Interviewer: The target is a nicotinamidase-like amidase from Halobacteria, possibly a single domain of it: MPADTPDVYDRAGLDNEIGYGDSPALIVVDLQQGFTDPSCPLGGDLTAVVERTNALLEAAHDADCPVIVTRVITTHPEAADLGTWVQKIPTLEVLSADSEWVEFDDRLDLRDGDHRLDKRQASAFHETELQSMLSAWGVDTLIVAGCTTSGCVRATAVDGCAHGFRVIVPEESVGDRLEEPHAANLFDIHAKYGDVKPVDEVCEYLHDA

The starting design is a 67-residue minibinder: SRLDRLGARIDRYYESYDRWRARVSANPERRELLGPQLDEAKEALDEKRPAHERRMPEEYDRRRAAQ

Folding the sequences together gives this model.
Amino acid sequence: MPADTPDVYDRAGLDNEIGYGDSPALIVVDLQQGFTDPSCPLGGDLTAVVERTNALLEAAHDADCPVIVTRVITTHPEAADLGTWVQKIPTLEVLSADSEWVEFDDRLDLRDGDHRLDKRQASAFHETELQSMLSAWGVDTLIVAGCTTSGCVRATAVDGCAHGFRVIVPEESVGDRLEEPHAANLFDIHAKYGDVKPVDEVCEYLHDA
Amino acid sequence: SRLDRLGARIDRYYESYDRWRARVSANPERRELLGPQLDEAKEALDEKRPAHERRMPEEYDRRRAAQ
């Protein structure tokens, strides 16, 4: 829980922690070349996020915890499958299936058994197989890492909560292009949607699960 | 090698950029909307290329000449 919670938040009951469940999954949101390399049109330098996410991947793999890795991708020549989102962010059209920018960051310690999930909106739940898979696996706890904190991470956390998951966001494994949106969205996630926790604590939970 | 892997990635970035530029250039409204982004992306990619070219200049010259 953040240290300087205002009194108005305490009165409202915000910042209550939902805690960990018994059956976790790790979802790594959009750590693809187009977002993690600052030489890419949509990119920022997310090296530290990738490194901390690898700690989670190792813990999840050691625990046989399901791992899902998402990417944003368009397979339509004019990115029409991204709908209004590409009108809002026209540069999203660079994430075509034939571009290097949809490839996962090769510094990630992925395994063949990790599920690759293509998405076309910010939330990993929106019109994807994610809900069906998590339900079939009996998952009750969704650990959300990746980028960006204010975008696809935020949207996935909100939807994860709405679908009834205990949402956990390991703080060092999420990142953004600017500090202010990053901090604000972690604040909002922790207040209302899930628990923001240190990566090392989440790794310890995964080892015990 | 690490330098070979880096060079191949930079080449694929240029290929991705060229495809993106071609799509944008085919539509006047998108050209106007995305022109500045294309310019910035090219500059960022060119900054990455000169550093890599110092390490493997002959390989990059061969690849670009084949285009």

How does it sit on the target?

Designer: It has no reliably predicted placement. Every structure and binding outcome here comes from computation, with nothing measured.

Interviewer: Evaluate Y13Q, in the binder's first helix: better, worse or equivalent?

Designer: A better binder, by prediction, and it becomes the current lead. The design now settles into place, with Q13 hydrogen-bonding to target Q33 and D37 and resting against target E100. A slim amide probably suits this polar patch better than a bulky ring.

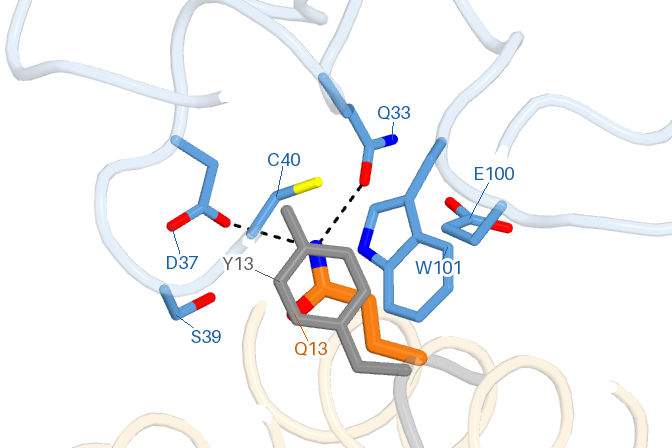
Y13Q near target Q33, D37, E100 and W101, with the old side chain gray, the new one orange and target residues blue. Each close-up shows one of several predicted models, with close polar atoms joined by dashes; a bond that most other predictions lack is treated as absent in the text.

Interviewer: Is R12Q, next door, expected to increase affinity?

Designer: No, a decrease is expected. R12 lies against target E100 and forms a salt bridge with it. Neutral glutamine cannot pair charges, which may be why the mutant's placement becomes uncertain.

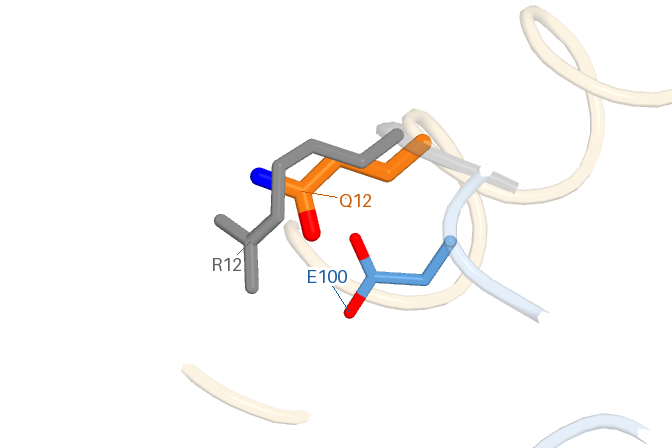
R12Q beside target E100.

Interviewer: Would dropping the double mutant R9S with R12K mean missing a better binder?

Designer: No, predicted binding declines. In the current lead, R9 touches target Q33 and pairs with target D106, while R12 pairs with target E100. The mutant has no dependable pose, and the blame cannot be divided between its mutations.

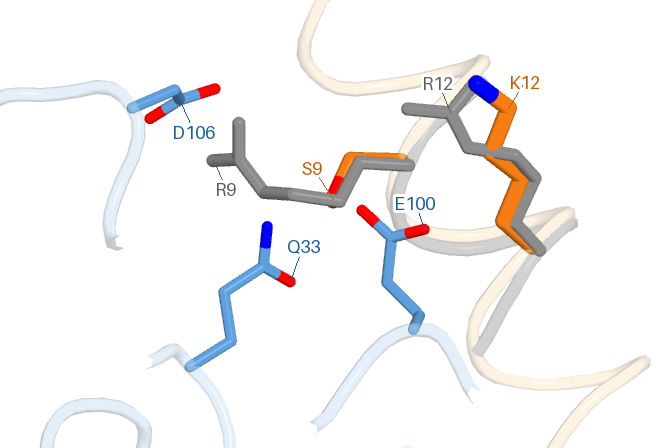
R9S and R12K with target Q33, E100 and D106.

Interviewer: Is W20Y, further along that helix, a gain or a loss?

Designer: A predicted loss. W20 nestles against target P41, E93, V94 and W101 and hydrogen-bonds to that glutamate. With tyrosine the docking is unclear; its smaller ring probably cannot supply both the coverage and the bond.

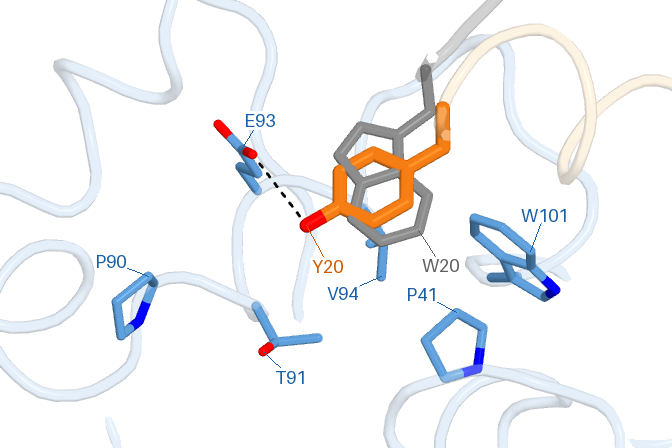
W20Y among target P41, E93, V94 and W101.

Interviewer: Does R9K tighten or loosen the modelled complex?

Designer: It tightens it, so K9 joins Q13 in the current lead. Lysine keeps the salt bridge to target D106 but leaves target Q33. Target W101 now touches binder Q13 instead of binder S16 and W20. These shifts don't clearly explain the gain.

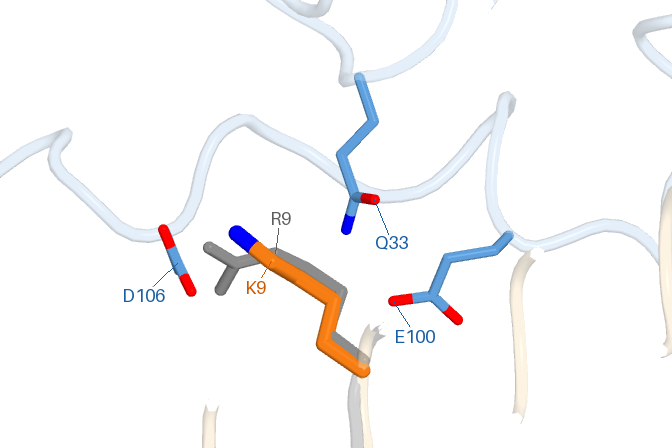
R9K with target Q33, E100 and D106.

Interviewer: How does R23D, late in the first helix, rate?

Designer: As a worse binder, in the prediction. R23 hydrogen-bonds to target S96 and forms a salt bridge with target D98. Aspartate makes no lasting contact, presumably being too short and of the same charge as that partner.

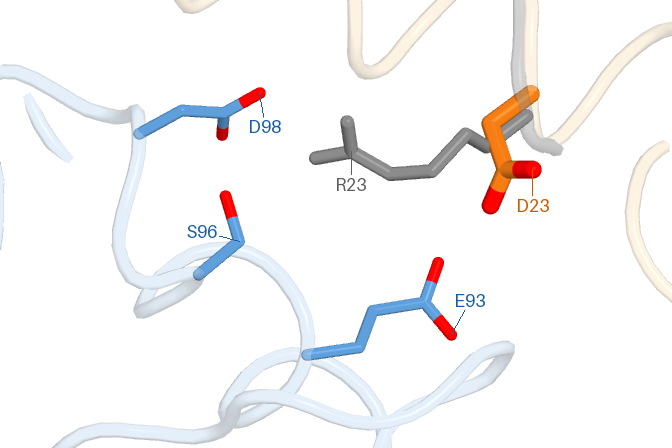
R23D with target E93, S96 and D98.

Interviewer: Should R30V, in the second helix, raise affinity?

Designer: No, a large decrease is expected. R30 forms a salt bridge with target E93. Valine offers neither reach nor charge, and the mutant finds no convincing placement.

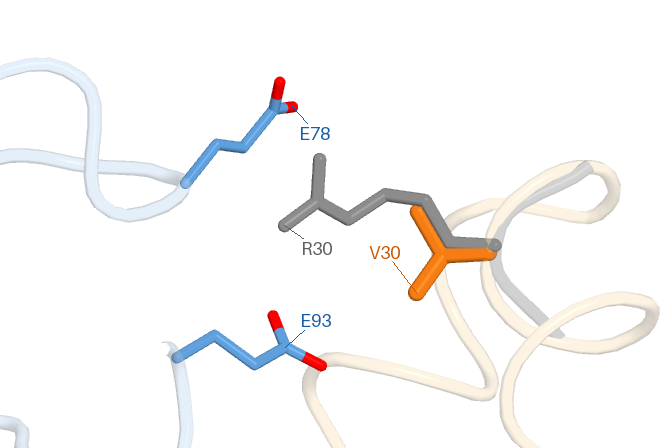
R30V near target E78 and E93.

Interviewer: I'm tempted to drop R30E. Would I miss an improvement?

Designer: No, computed binding declines. The bridge gives way to a negative charge near target E93, suggesting repulsion. Binder R23 also loses target S96 and D98, and target W101 switches from binder Q13 back to S16 and W20. The contacts don't explain why glutamate costs less than valine.

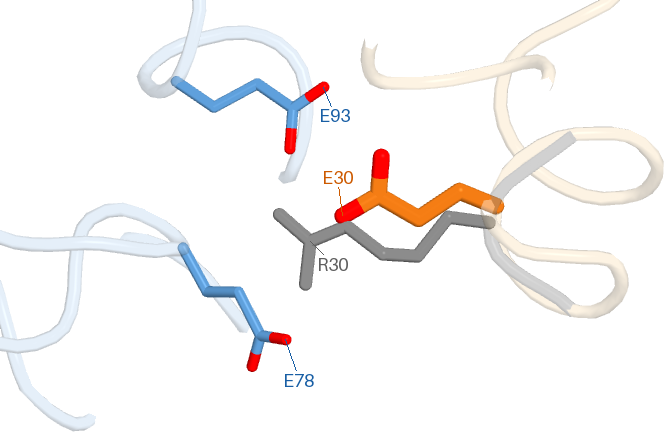
R30E near target E78 and E93.

Interviewer: In your view, is K9D a gain or a loss?

Designer: A large predicted loss. An acid replaces the lysine that paired with target D106, probably turning attraction into repulsion, and no clear pose remains.

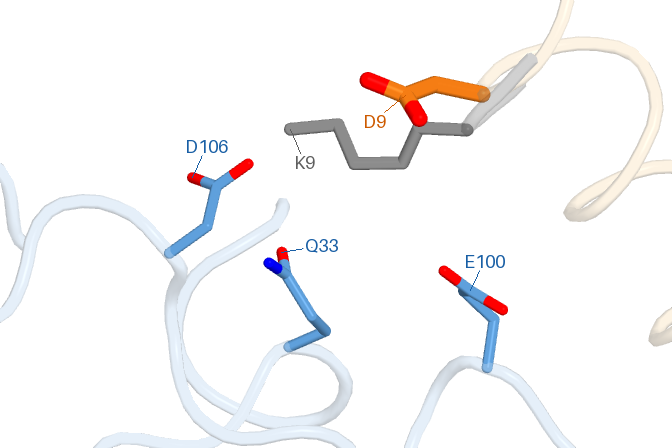
K9D with target Q33, E100 and D106.

Interviewer: Does K9E tighten or loosen the complex?

Designer: It greatly loosens the modelled complex. Again target D106 loses its positive partner and the placement is uncertain. Both acids fare badly despite their different lengths, which points to charge.

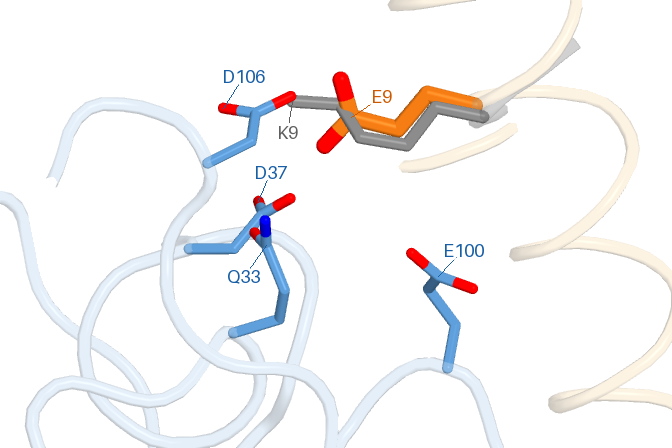
K9E with target Q33, D37, E100 and D106.

Interviewer: Evaluate S16E, in the first helix.

Designer: Predicted to be a far worse binder. S16 sits against target S99 and hydrogen-bonds to the backbone of target E100. The mutant doesn't dock reliably, perhaps because glutamate brings bulk and negative charge to a close, already acidic spot.

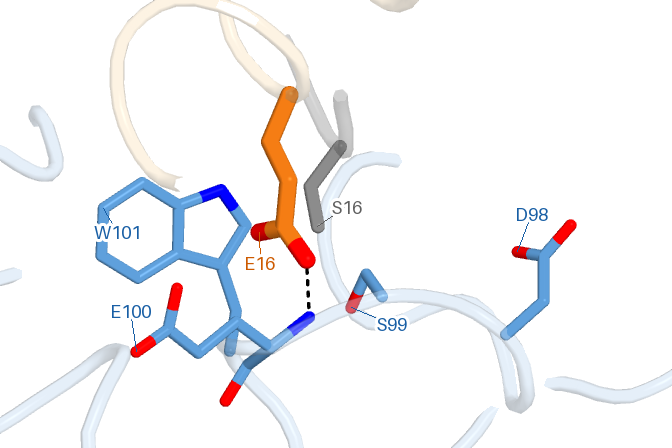
S16E beside target D98, S99, E100 and W101.

Interviewer: Is L33I, in the second helix, expected to increase affinity?

Designer: No, little change is expected, and the current lead keeps leucine. Both side chains lean on target P90, so this hydrophobic contact seems to tolerate either branching pattern.

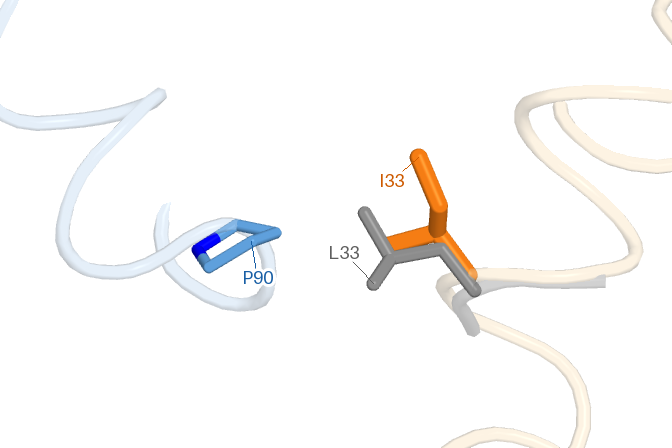
L33I beside target P90.

Interviewer: Would skipping R12D with Q13Y cost me a better binder?

Designer: No, predicted binding falls sharply. The pair removes R12's bridge to target E100 and the glutamine that bonds to target Q33 and D37, leaving no trustworthy pose. Earlier mutants suggest both mutations hurt, but their shares are unknown.

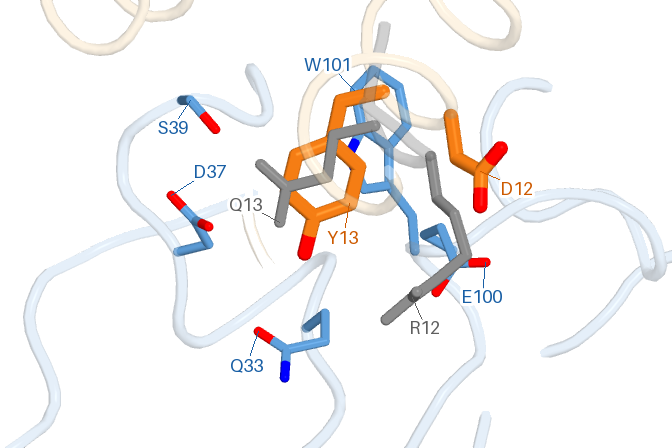
R12D and Q13Y with target Q33, D37, E100 and W101.

Interviewer: Is W20R a gain or a loss?

Designer: A heavy loss, as computed. In the current lead, W20 covers target P41, E93 and V94. Arginine could in principle pair with the glutamate, yet the placement becomes unresolved. Together with the tyrosine result, that suggests the broad indole ring matters.

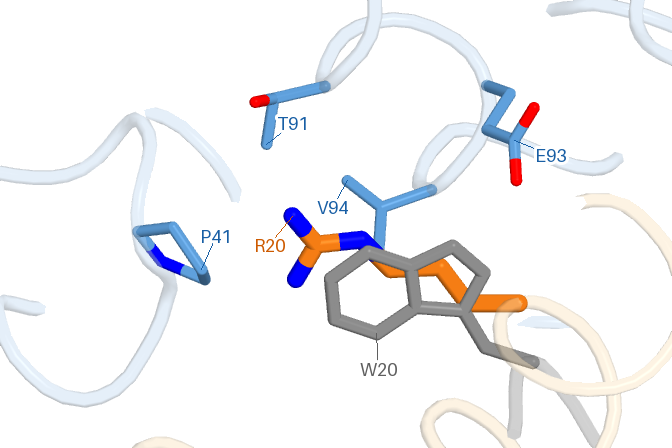
W20R laid onto the earlier design's pose, with target P41, T91, E93 and V94.

Interviewer: In the model, does A44L in the second helix tighten or loosen things?

Designer: It loosens the predicted complex. Alanine and leucine both touch target S39, while target W101 trades binder Q13 for W20. The extra bulk finds no new partner and may shift the binder, though the cause is unclear.

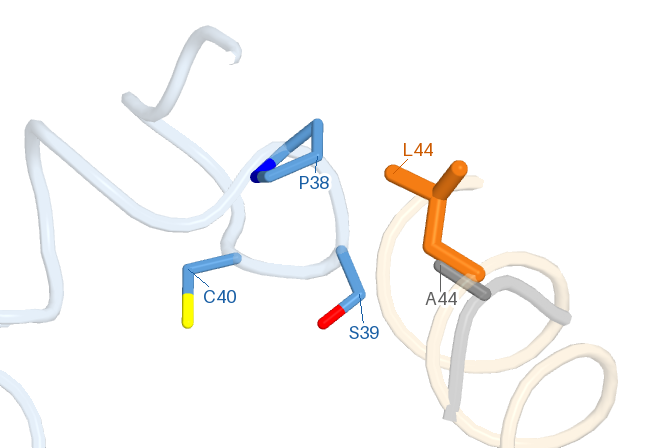
A44L beside target P38, S39 and C40.

Interviewer: Evaluate R30K with A41M, both in the second helix.

Designer: A far better binder by prediction, and now the current lead. Where R30 bridged only to target E93, K30 lies against it and pairs with both it and target E78. Where A41 touched only target P41, M41 also reaches target C40 and W101, and binder Q37 gains contact with target P41. Extra charge pairing and fuller hydrophobic packing are both plausible causes, but neither mutation appears alone.

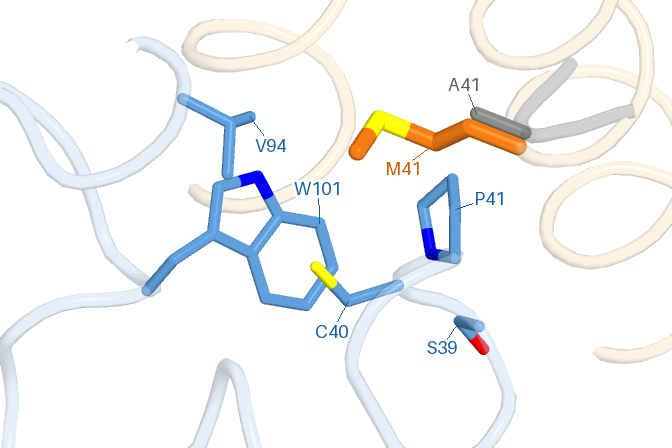
A41M among target S39, C40, P41, V94 and W101.

Interviewer: Is R12K with S16N expected to increase affinity?

Designer: No, a large decrease is expected. R12 holds the side chain of target E100 and S16 its backbone; with both changed, the binder has no assured position. Lysine keeps the charge, so reach or crowding may be at fault, but neither mutation can be singled out.

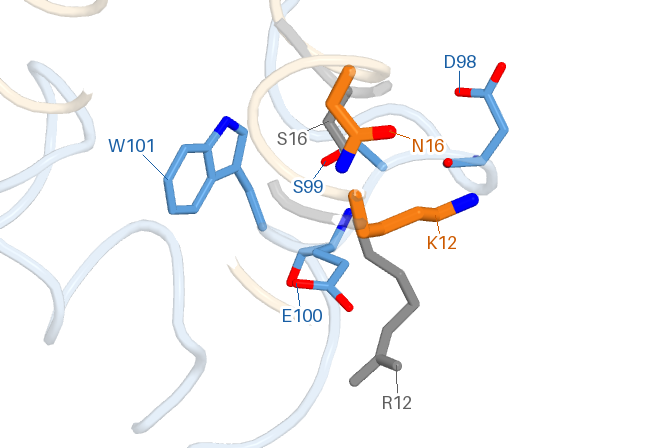
R12K and S16N with target D98, S99, E100 and W101.

Interviewer: Which design comes out best overall?

Designer: The one carrying R9K, Y13Q, R30K and A41M. It has a confidently modelled interface and is predicted to bind far better than the start: SRLDRLGAKIDRQYESYDRWRARVSANPEKRELLGPQLDEMKEALDEKRPAHERRMPEEYDRRRAAQ

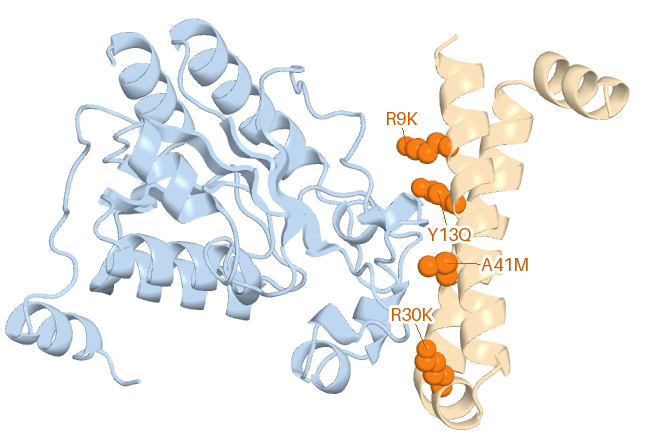
The final complex, with the target pale blue, the binder pale orange and side chains that differ from the start as orange spheres.

Interviewer: What does this target want from a binder?

Designer: The predictions favor positive side chains facing its acids: binder K9 at target D106, R12 at target E100, and K30 between target E78 and E93. Binder R19 and K48, never varied, add bridges to target D98 and D37 respectively.

They also favor compact polar residues, with binder Q13 bonding to target Q33 and D37, and S16 to the backbone of target E100. For packing, they favor binder W20 against target T91, E93 and V94, leucine or isoleucine at 33 on target P90, and, in company with K30, a flexible M41 against target C40, P41 and W101.

They argue against acids at binder positions 9, 16, 23 and 30, removing the positive charge at 12 or 30, tyrosine at 13, tyrosine or arginine at 20, and enlarging A44 to leucine.